# A nanobody interface on a Roadblock/LAMTOR2 domain protein

The target was a Roadblock/LAMTOR2 domain-containing protein from an Actinomycetota bacterium.

Target sequence: MHPTPDLENVLRDLDRHVSADGWNQPPRLFALVAEDGGVSVVEQPWESNGEDVLRDLARISWPSDVTGAALSVQRILEPDHDVRLTVGALRTQEVATALRYRAHDQDAEVAIAANLAPRLERAVWDTLQG

Starting nanobody (both chains numbered sequentially): QVQLVESGGGLVQAGGTLKLSCAASGSIDRFILMAWYRQAPGKQRELVASINLAGHAEYADSVKGRFTISKDNAENTLYLRMNSLKPEDTAVYYCKAVRLGFLDFDEYWGQGTQVTVSS

Predicted structure:
């Protein structure tokens, strides 16, 4: 039996990976695939410009070997105060969001919690439901 | 549905100190940003200080070194300690709280508390 991935650790690693490419990125979509000893994160080619992320998500469906999904999206909090959200869900209904502030753009400052972005978390989880 | 109520404003002489409080009607542990804004008569509302989920603060240049923002998650309260007050700090001070919404942010505002600094 393979261990269930720790969604929090996956999102921390994914946030770091995406953040290495800087700010002003389009939304990015990732499949989480279980494998021996952990989880593979596989970025999906995705033609989203961020204008209607929820509509774009609603078109996603995943093969059965995909055990989770994650979305990276940037949002403007106030003029010049951007945030990056890395929102993840597992088929087991576990959800979480990693939050990075552009004003405090350091790995140690990333906050990760469930229900931080409940509507986006639900939208990502819904892609796993068929 | 979250209510924010400011208190602690009043009249103070220049050089004085005030501490503002903003009490929330519910938990503040999911607000990704809480902030104090102020609005002087005839001016637009401006950011004074903000504090993020991890407790890190940002300040307007005009108040750096004089004002301190803080929060207490157990008391569901945001604070602004204002030292070395100047007449230019005279304004209505508003509490703002932000959490993640559907596609955007849900923003909540208090009704404000008056601060008047006499020379």
């Amino acid at each position: 039996m393979h261990p269930t991935p720790d969604l929090e650790n996956v999102l921390r690693d994914l946030d770091r990976h995406v953040s290495a490419d800087g700010w002003n990125q389009p939304p990015r979509l990732f499949a989480l695939v279980a494998e021996d000893g952990g989880v593979s994160v596989v970025e999906q080619p995705w033609e989203s410009n961020g204008e209607d992320v929820l509509r774009d998500l609603a078109r996603i469906s995943w093969p059965s070997d995909v055990t989770g999904a994650a979305l990276s999206v940037q949002r403007i909090l106030e003029p010049d105060h951007d945030v990056r959200l890395t929102v993840g869900a597992l088929r087991t209904q576990e959800v979480a969001t990693a939050l990075r502030y552009r004003a405090h753009d350091q790995d140690a400052e990333v906050a990760i919690a469930a229900n931080l972005a409940p509507r986006l978390e639900r939208a990502v989880w819904d892609t796993l439901q068929g | 549905q979250v209510q924010l109520v400011e208190s602690g404003g009043g009249l103070v002489q220049a050089g004085g100190t005030l501490k503002l409080s903003c009490a929330a009607s519910g938990s503040i542990d999911r607000f990704i940003l809480m902030a104090w804004y102020r609005q002087a008569p005839g001016k637009q509302r401006e950011l004074v200080a903000s504090i993020n989920l991890a407790g890190h603060a940002e300040y307007a240049d005009s108040v750096k070194g004089r004002f301190t923002i803080s929060k207490d998650n157990a008391e569901n309260t945001l604070y602004l300690r204002m030292n070395s007050l100047k007449p230019e700090d005279t304004a209505v001070y508003y509490c703002k709280a932000v959490r993640l919404g559907f596609l955007d942010f849900d923003e909540y505002w208090g009704q404000g508390t008056q601060v008047t600094v006499s020379s």

All structures and changes in binding described here were computed, and none was checked by experiment.

## Around target Leu77

The first variant carried Ile32Trp in CDR1. The isoleucine lay against target Leu77 and Leu99, and its backbone hydrogen-bonded to target Tyr101. Predicted affinity was far lower than for the starting design, which remained the baseline. No reliable bound arrangement emerged, possibly because the indole ring was too large for this hydrophobic site.

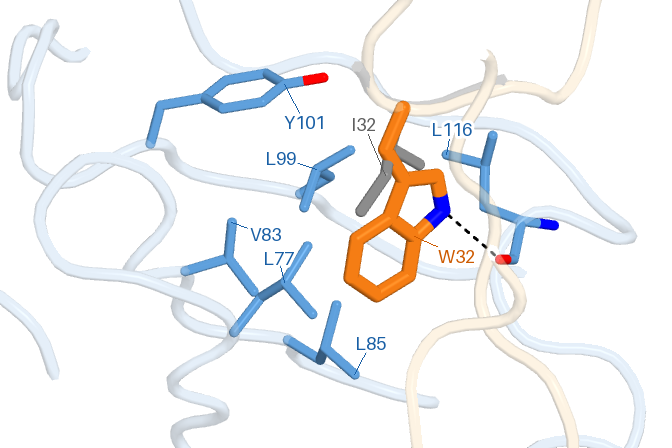
Ile32Trp near target Leu77, Leu99 and Tyr101, with the old side chain in gray, the new one in orange and target residues in blue. In every panel, a dashed line is a polar contact in that particular model; only those that persist from model to model count as bonds in the text.

Leu33Gly and His56Gly were tested together. Binder Leu33 rested on target Leu77, while His56 in CDR2 contacted target His104 and hydrogen-bonded to target Glu109. The pair was computed to be strongly unfavorable. Gly33 made no lasting contact, Gly56 only grazed the histidine's partners, and framework Tyr37 lost its hydrogen bond to target Glu78. Lost packing and added flexibility were plausible causes, though the cost could not be divided between the sites.

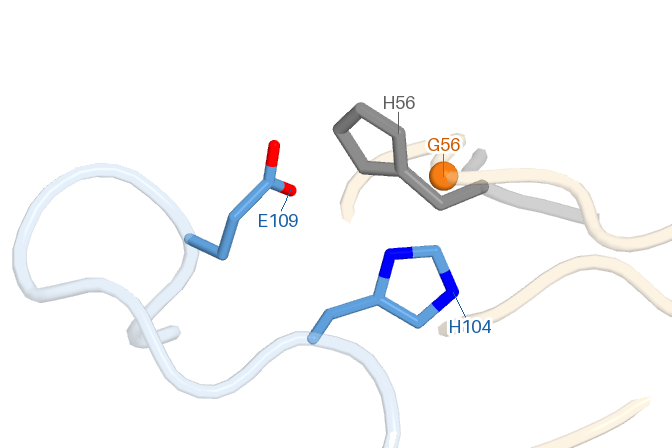
His56Gly beside target His104 and Glu109.

Leu103Ile and Phe105Leu altered CDR3. Binder Leu103 touched target Leu54 and made a backbone hydrogen bond to target Arg75, and Phe105 covered target Arg75, Ile76 and Leu77. Predicted affinity was about the same, and neither mutation was kept. Ile103 lost the hydrogen bond and scarcely reached Leu54, while Leu105 retained only Leu77. Binder Leu53 and Val98 also lost contact with target Ala111 and Leu77, respectively. The contacts did not explain why these losses cost so little.

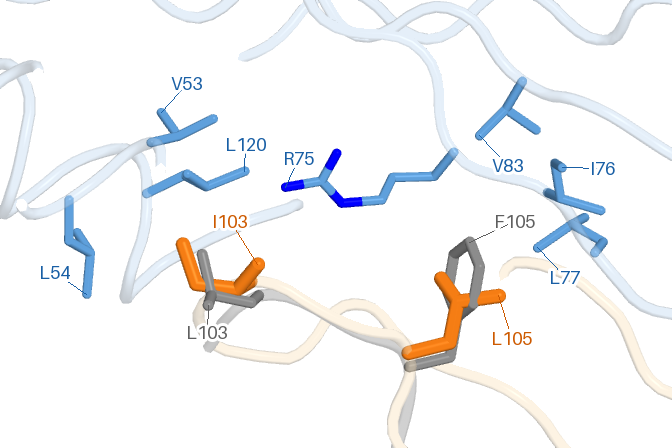
Phe105Leu and Leu103Ile near target Leu54, Arg75, Ile76 and Leu77.

## Target Ala111, Glu78 and Leu116

Ala54Leu in CDR2 was combined with Glu107Tyr in CDR3. The alanine just brushed target Glu109, and the glutamate sat close to the like charge of target Glu78. This variant was predicted to bind more tightly and became the baseline. The binder's new Leu54 lay against target Glu109 and Ala111, taking over the Ala111 contact from binder Leu53, while Tyr107 lightly touched target Leu77. Added hydrophobic packing, relief of charge repulsion or both could have produced the gain.

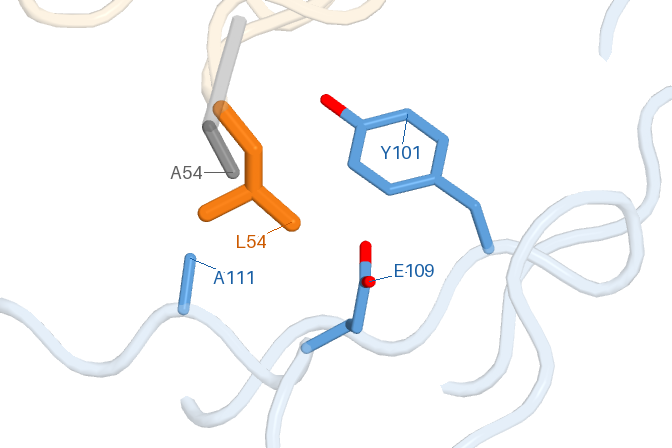
Ala54Leu near target Tyr101, Glu109 and Ala111.

Leu53Pro replaced a CDR2 residue that contacted target Leu116 and hydrogen-bonded through its backbone to target Tyr101. Predicted affinity decreased sharply, and the mutation was dropped. The complex could not be modelled with confidence. Proline lacks an amide hydrogen and restricts the backbone, so it may have disrupted the bond to Tyr101 or the shape of the loop.

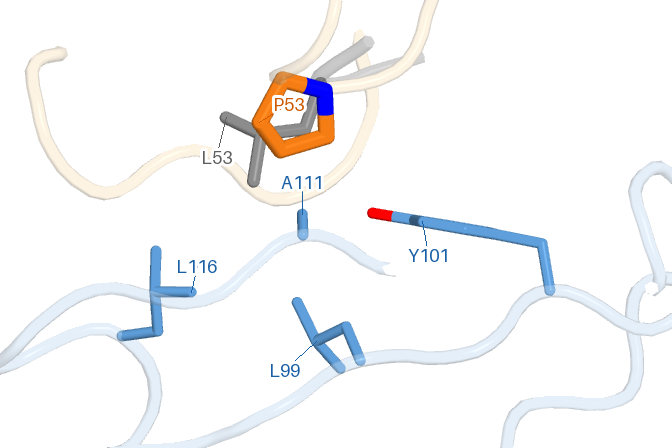
Leu53Pro among target Leu99, Tyr101, Ala111 and Leu116.

Leu100Ala shortened a CDR3 side chain that reached target Leu85, Leu116 and Ala117. The computed effect was roughly neutral, and leucine stayed. Alanine retained only the Ala117 contact, which suggested that leucine's longer reach added little on balance.

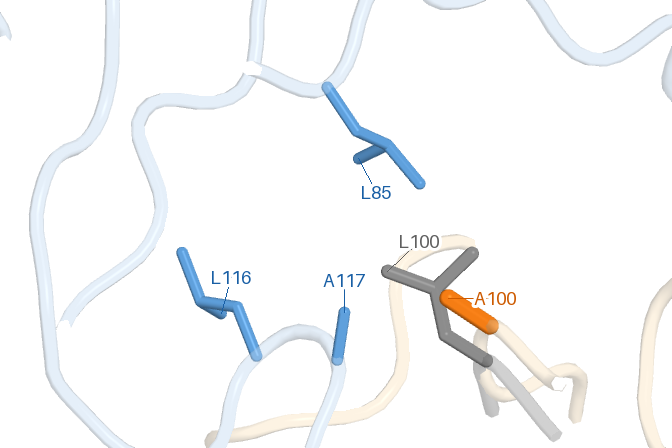
Leu100Ala facing target Leu85, Leu116 and Ala117.

Tyr107Leu exchanged the tyrosine that skimmed target Leu77 for an aliphatic residue. Predicted affinity hardly moved, leaving the baseline in place. Leucine made similarly faint contact, so the aromatic ring appeared dispensable in this background.

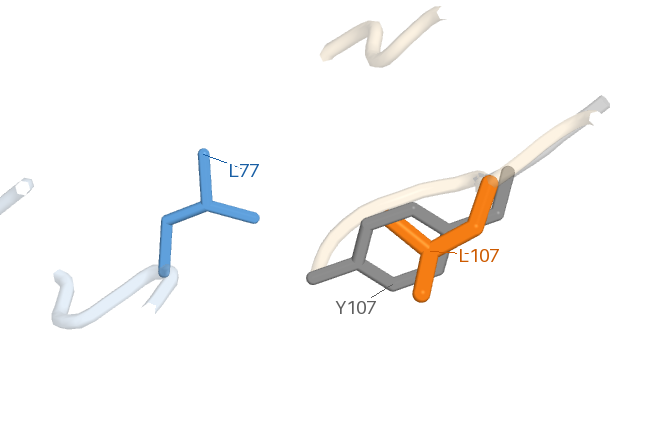
Tyr107Leu next to target Leu77.

Tyr107Ile put a beta-branched side chain at the same marginal contact with target Leu77. It was predicted to bind about as well as the baseline and was not adopted. Isoleucine made no persistent target contact. The similarity of these uncharged residues suggested that any earlier benefit at this position came from removing glutamate.

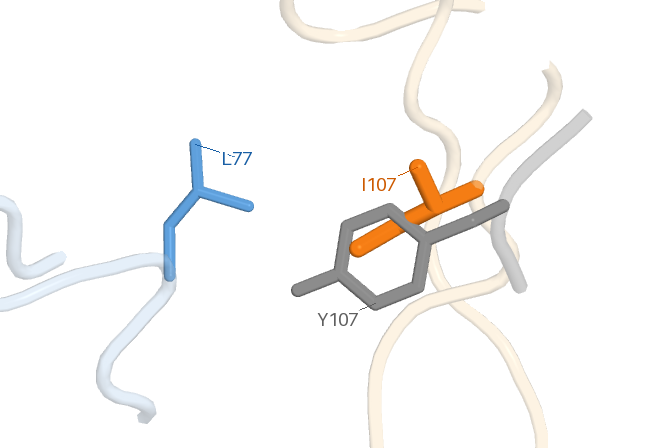
Tyr107Ile next to target Leu77.

## Target His104 and the surface near Arg119

His56Asn was paired with Leu100Ile. The histidine contacted target His104 and Glu109, hydrogen-bonding to the latter, and the leucine lay on target Leu85, Leu116 and Ala117. Predicted affinity increased, and both mutations entered the baseline. Asn56 preserved the His104 contact and the hydrogen bond, Ile100 kept leucine's partners, and binder Leu53 regained target Ala111. With so little change in contacts, a subtler improvement in fit was possible, but neither mutation could be credited alone.

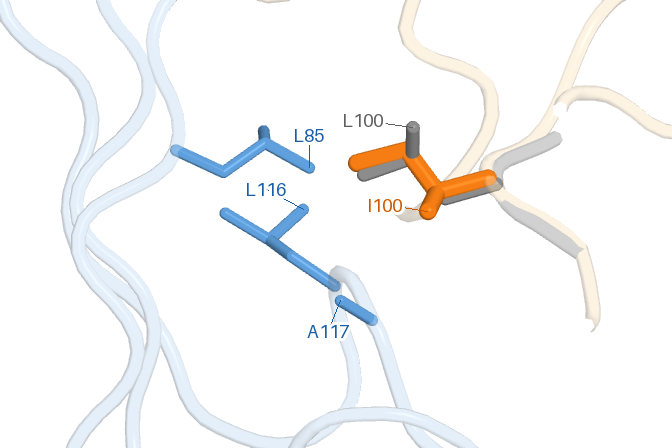
Leu100Ile against target Leu85, Leu116 and Ala117.

Phe102Leu removed a CDR3 ring that rested against target Leu54 and Arg119. Predicted affinity was essentially unchanged, so phenylalanine was retained. Leucine reached the same partners, although binder Leu53 lost target Ala111. An aliphatic side chain seemed to serve here as well as an aromatic one.

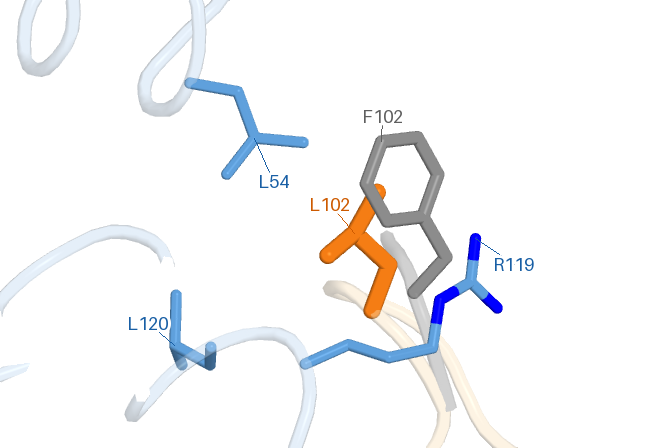
Phe102Leu near target Leu54, Arg119 and Leu120.

Leu33Phe and Leu103Val came next. Binder Leu33 contacted target Leu77, and Leu103 touched target Leu54 while its backbone bonded to target Arg75. The combination was computed to be about neutral and was not carried forward. Phe33 still met Leu77, and Val103 kept the hydrogen bond but no longer reached Leu54. Contacts from binder Leu53 to target Ala111 and from binder Tyr107 to target Glu78 also lapsed. Both positions appeared to accept other hydrophobic shapes, unless opposing effects cancelled.

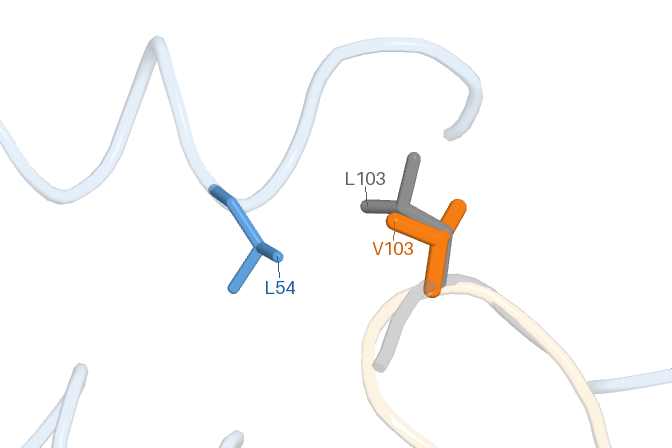
Leu103Val beside target Leu54.

Ile100Thr and Phe105Gln introduced polar groups into CDR3. Ile100 had contacted target Leu85, Leu116 and Ala117, and Phe105 had spanned target Arg75, Ile76, Leu77 and Val83. The variant was predicted to bind much more weakly and was set aside. Thr100 held only Ala117, and Gln105 moved to target Arg119, which binder Phe102 no longer touched. Binder Leu53 and Leu54 both lost target Ala111, while new contacts formed with target Glu78 and His81. Since smaller nonpolar residues had been tolerated at both positions, polarity against a hydrophobic surface was a likelier cause than size.

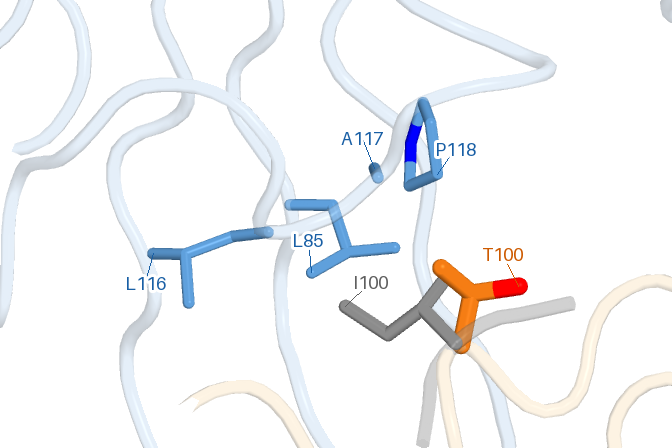
Ile100Thr near target Leu85, Leu116, Ala117 and Pro118.

Val98Leu accompanied Ile100Asn. The valine touched target Leu77, and the isoleucine occupied the patch formed by target Leu85, Leu116 and Ala117. Predicted affinity was lower, and the baseline stood. Leu98 kept Leu77, while Asn100 contacted Leu85 and Ala117 and hydrogen-bonded to target Arg75 and the Leu116 backbone. The backbone bond to Arg75 shifted from binder Leu103 to Phe102, and binder Leu53 lost target Ala111. The new bonds may not have repaid the cost of stripping water from an amide, although the larger residue at 98 could also have contributed.

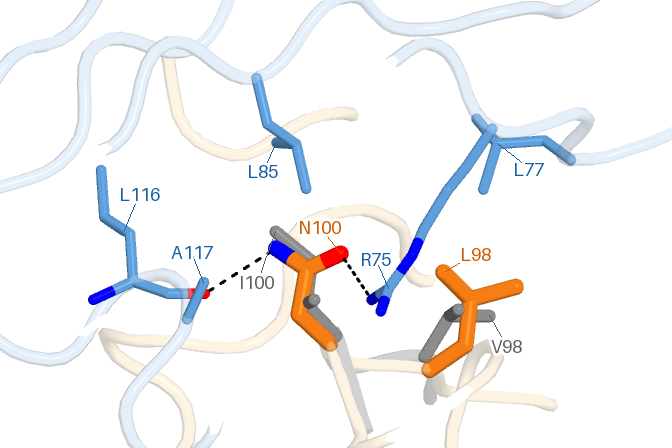
Ile100Asn and Val98Leu near target Arg75, Leu77, Leu85, Leu116 and Ala117.

## The surfaces around target Tyr101 and Arg75

Asn52Trp and Gly101His enlarged residues in CDR2 and CDR3. Binder Asn52 lay against target Tyr101, and binder Gly101 made only glancing contact with target Arg119. The change was computed to be unfavorable, and neither mutation was kept. Trp52 spread across target His81, Tyr101, Ala103 and His104, whereas His101 still hardly met Arg119. Binder Leu103 shifted from target Leu54 to Val53 and Leu120. The broader contact did not explain the decline, which might have reflected crowding or the loss of glycine's backbone freedom.

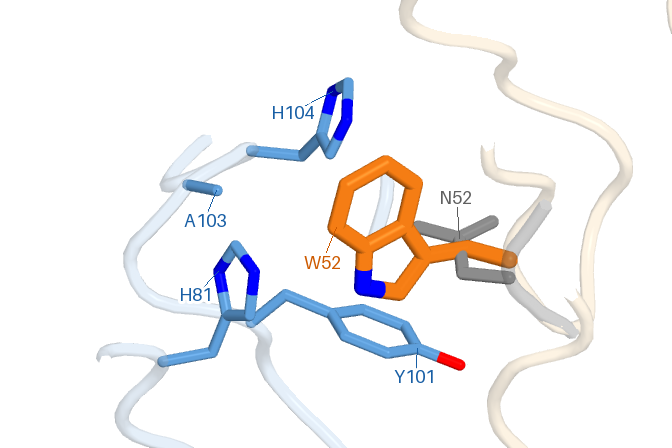
Asn52Trp among target His81, Tyr101, Ala103 and His104.

Phe105Met replaced the ring lying over target Arg75, Ile76, Leu77 and Val83. Predicted affinity was higher, making this variant the baseline. Methionine touched those residues only lightly, binder Tyr107 gained a hydrogen bond to the target Glu78 backbone, and binder Leu53 lost target Ala111. A flexible, nonpolar side chain may have let CDR3 settle more comfortably, since the direct contacts at 105 did not account for the gain.

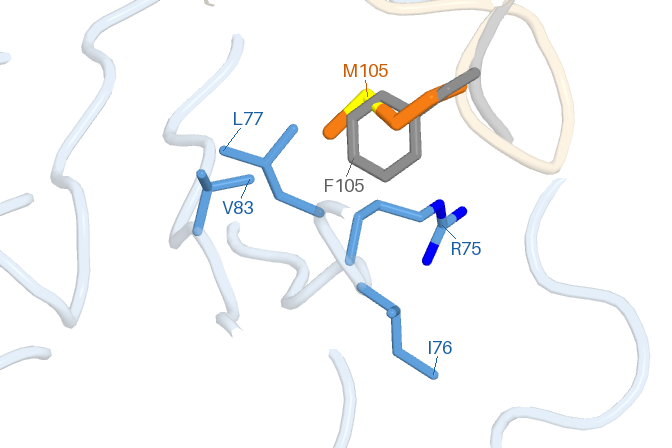
Phe105Met over target Arg75, Ile76, Leu77 and Val83.

Asp106Asn neutralized a CDR3 residue with no consistent target contact. Predicted affinity stayed about level, and aspartate remained. Asparagine was equally detached, though binder Lys96 gained a hydrogen bond to the target Glu78 backbone. The charge at 106 seemed to matter little.

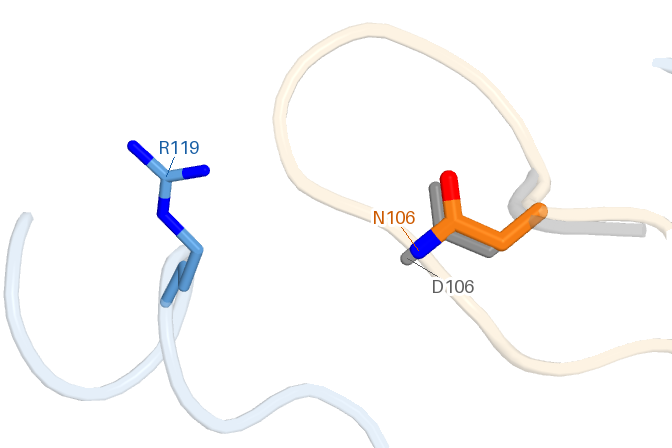
Asp106Asn shown with target Arg119.

Leu54Phe was tested with Tyr107Gly. Binder Leu54 contacted target Glu109 and Ala111, and Tyr107 lay against target Glu78 and bonded to its backbone. Predicted affinity fell steeply, and both mutations were discarded. Phe54 added target Tyr101 and Val110 to its partners, but binder Leu53 lost target Leu116 and Gly107 was out of contact. The ring may have displaced CDR2, or glycine may have loosened CDR3 and given up a useful bond. The pairing left this unresolved.

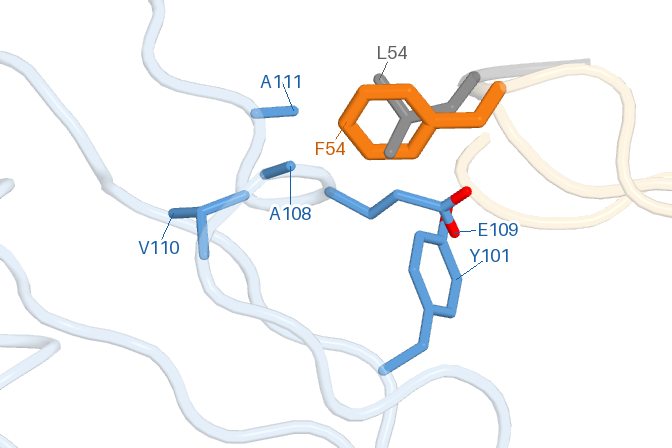
Leu54Phe near target Tyr101, Glu109, Val110 and Ala111.

Arg30Ala and Ile32Phe both changed CDR1. The arginine contacted target Leu116 and hydrogen-bonded to the target Ala114 backbone, while the isoleucine met target Leu77 and Leu99 and bonded through its backbone to target Tyr101. The variant was computed to be highly unfavorable and was not retained. Its placement on the target was uncertain. As with tryptophan, an aromatic residue at 32 may have been too bulky, though losing the arginine could also have mattered.

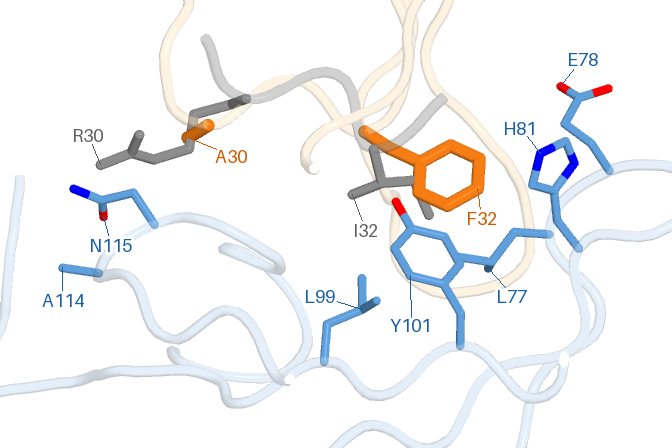
Ile32Phe and Arg30Ala near target Leu77, Leu99, Tyr101 and Ala114.

## The resulting interface

The best design carried Ala54Leu, His56Asn, Leu100Ile, Phe105Met and Glu107Tyr. It was predicted to bind far more tightly than the starting nanobody, and its interface was modelled with confidence.

Final sequence: QVQLVESGGGLVQAGGTLKLSCAASGSIDRFILMAWYRQAPGKQRELVASINLLGNAEYADSVKGRFTISKDNAENTLYLRMNSLKPEDTAVYYCKAVRIGFLDMDYYWGQGTQVTVSS

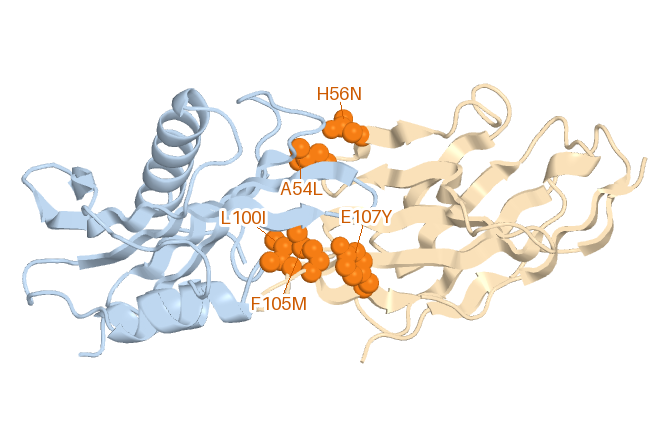
The final complex, with the target in pale blue, the binder in pale orange and side chains that differ from the start as orange spheres.

The predictions favored a binder that covered the target's Leu77, Leu85, Leu99 and Leu116 with moderately sized hydrophobic side chains. Binder Ile32 and Leu53 appeared central, each combining nonpolar contact with a backbone hydrogen bond to target Tyr101. Leu33 and Val98 added cover over target Leu77, and Arg30 tied CDR1 to the target Ala114 backbone, though none was tested alone. In CDR2, the favored combination placed leucine at 54 against target Ala111 and compact polar residues at 52 and 56, beside target Tyr101 and His104, with binder Glu58 hydrogen-bonded to His104.

In CDR3, the predictions favored nonpolar residues at 100, 102, 103 and 105, with some latitude in shape and a specific gain for methionine at 105. Near target Glu78, they favored an uncharged side chain at 107 over glutamate. They argued against aromatics at 32 and proline at 53. On the less certain evidence of paired mutations, they also disfavored polar residues at 100 or 105, large rings at 52 or 54, and glycine at 33, 56 or 107.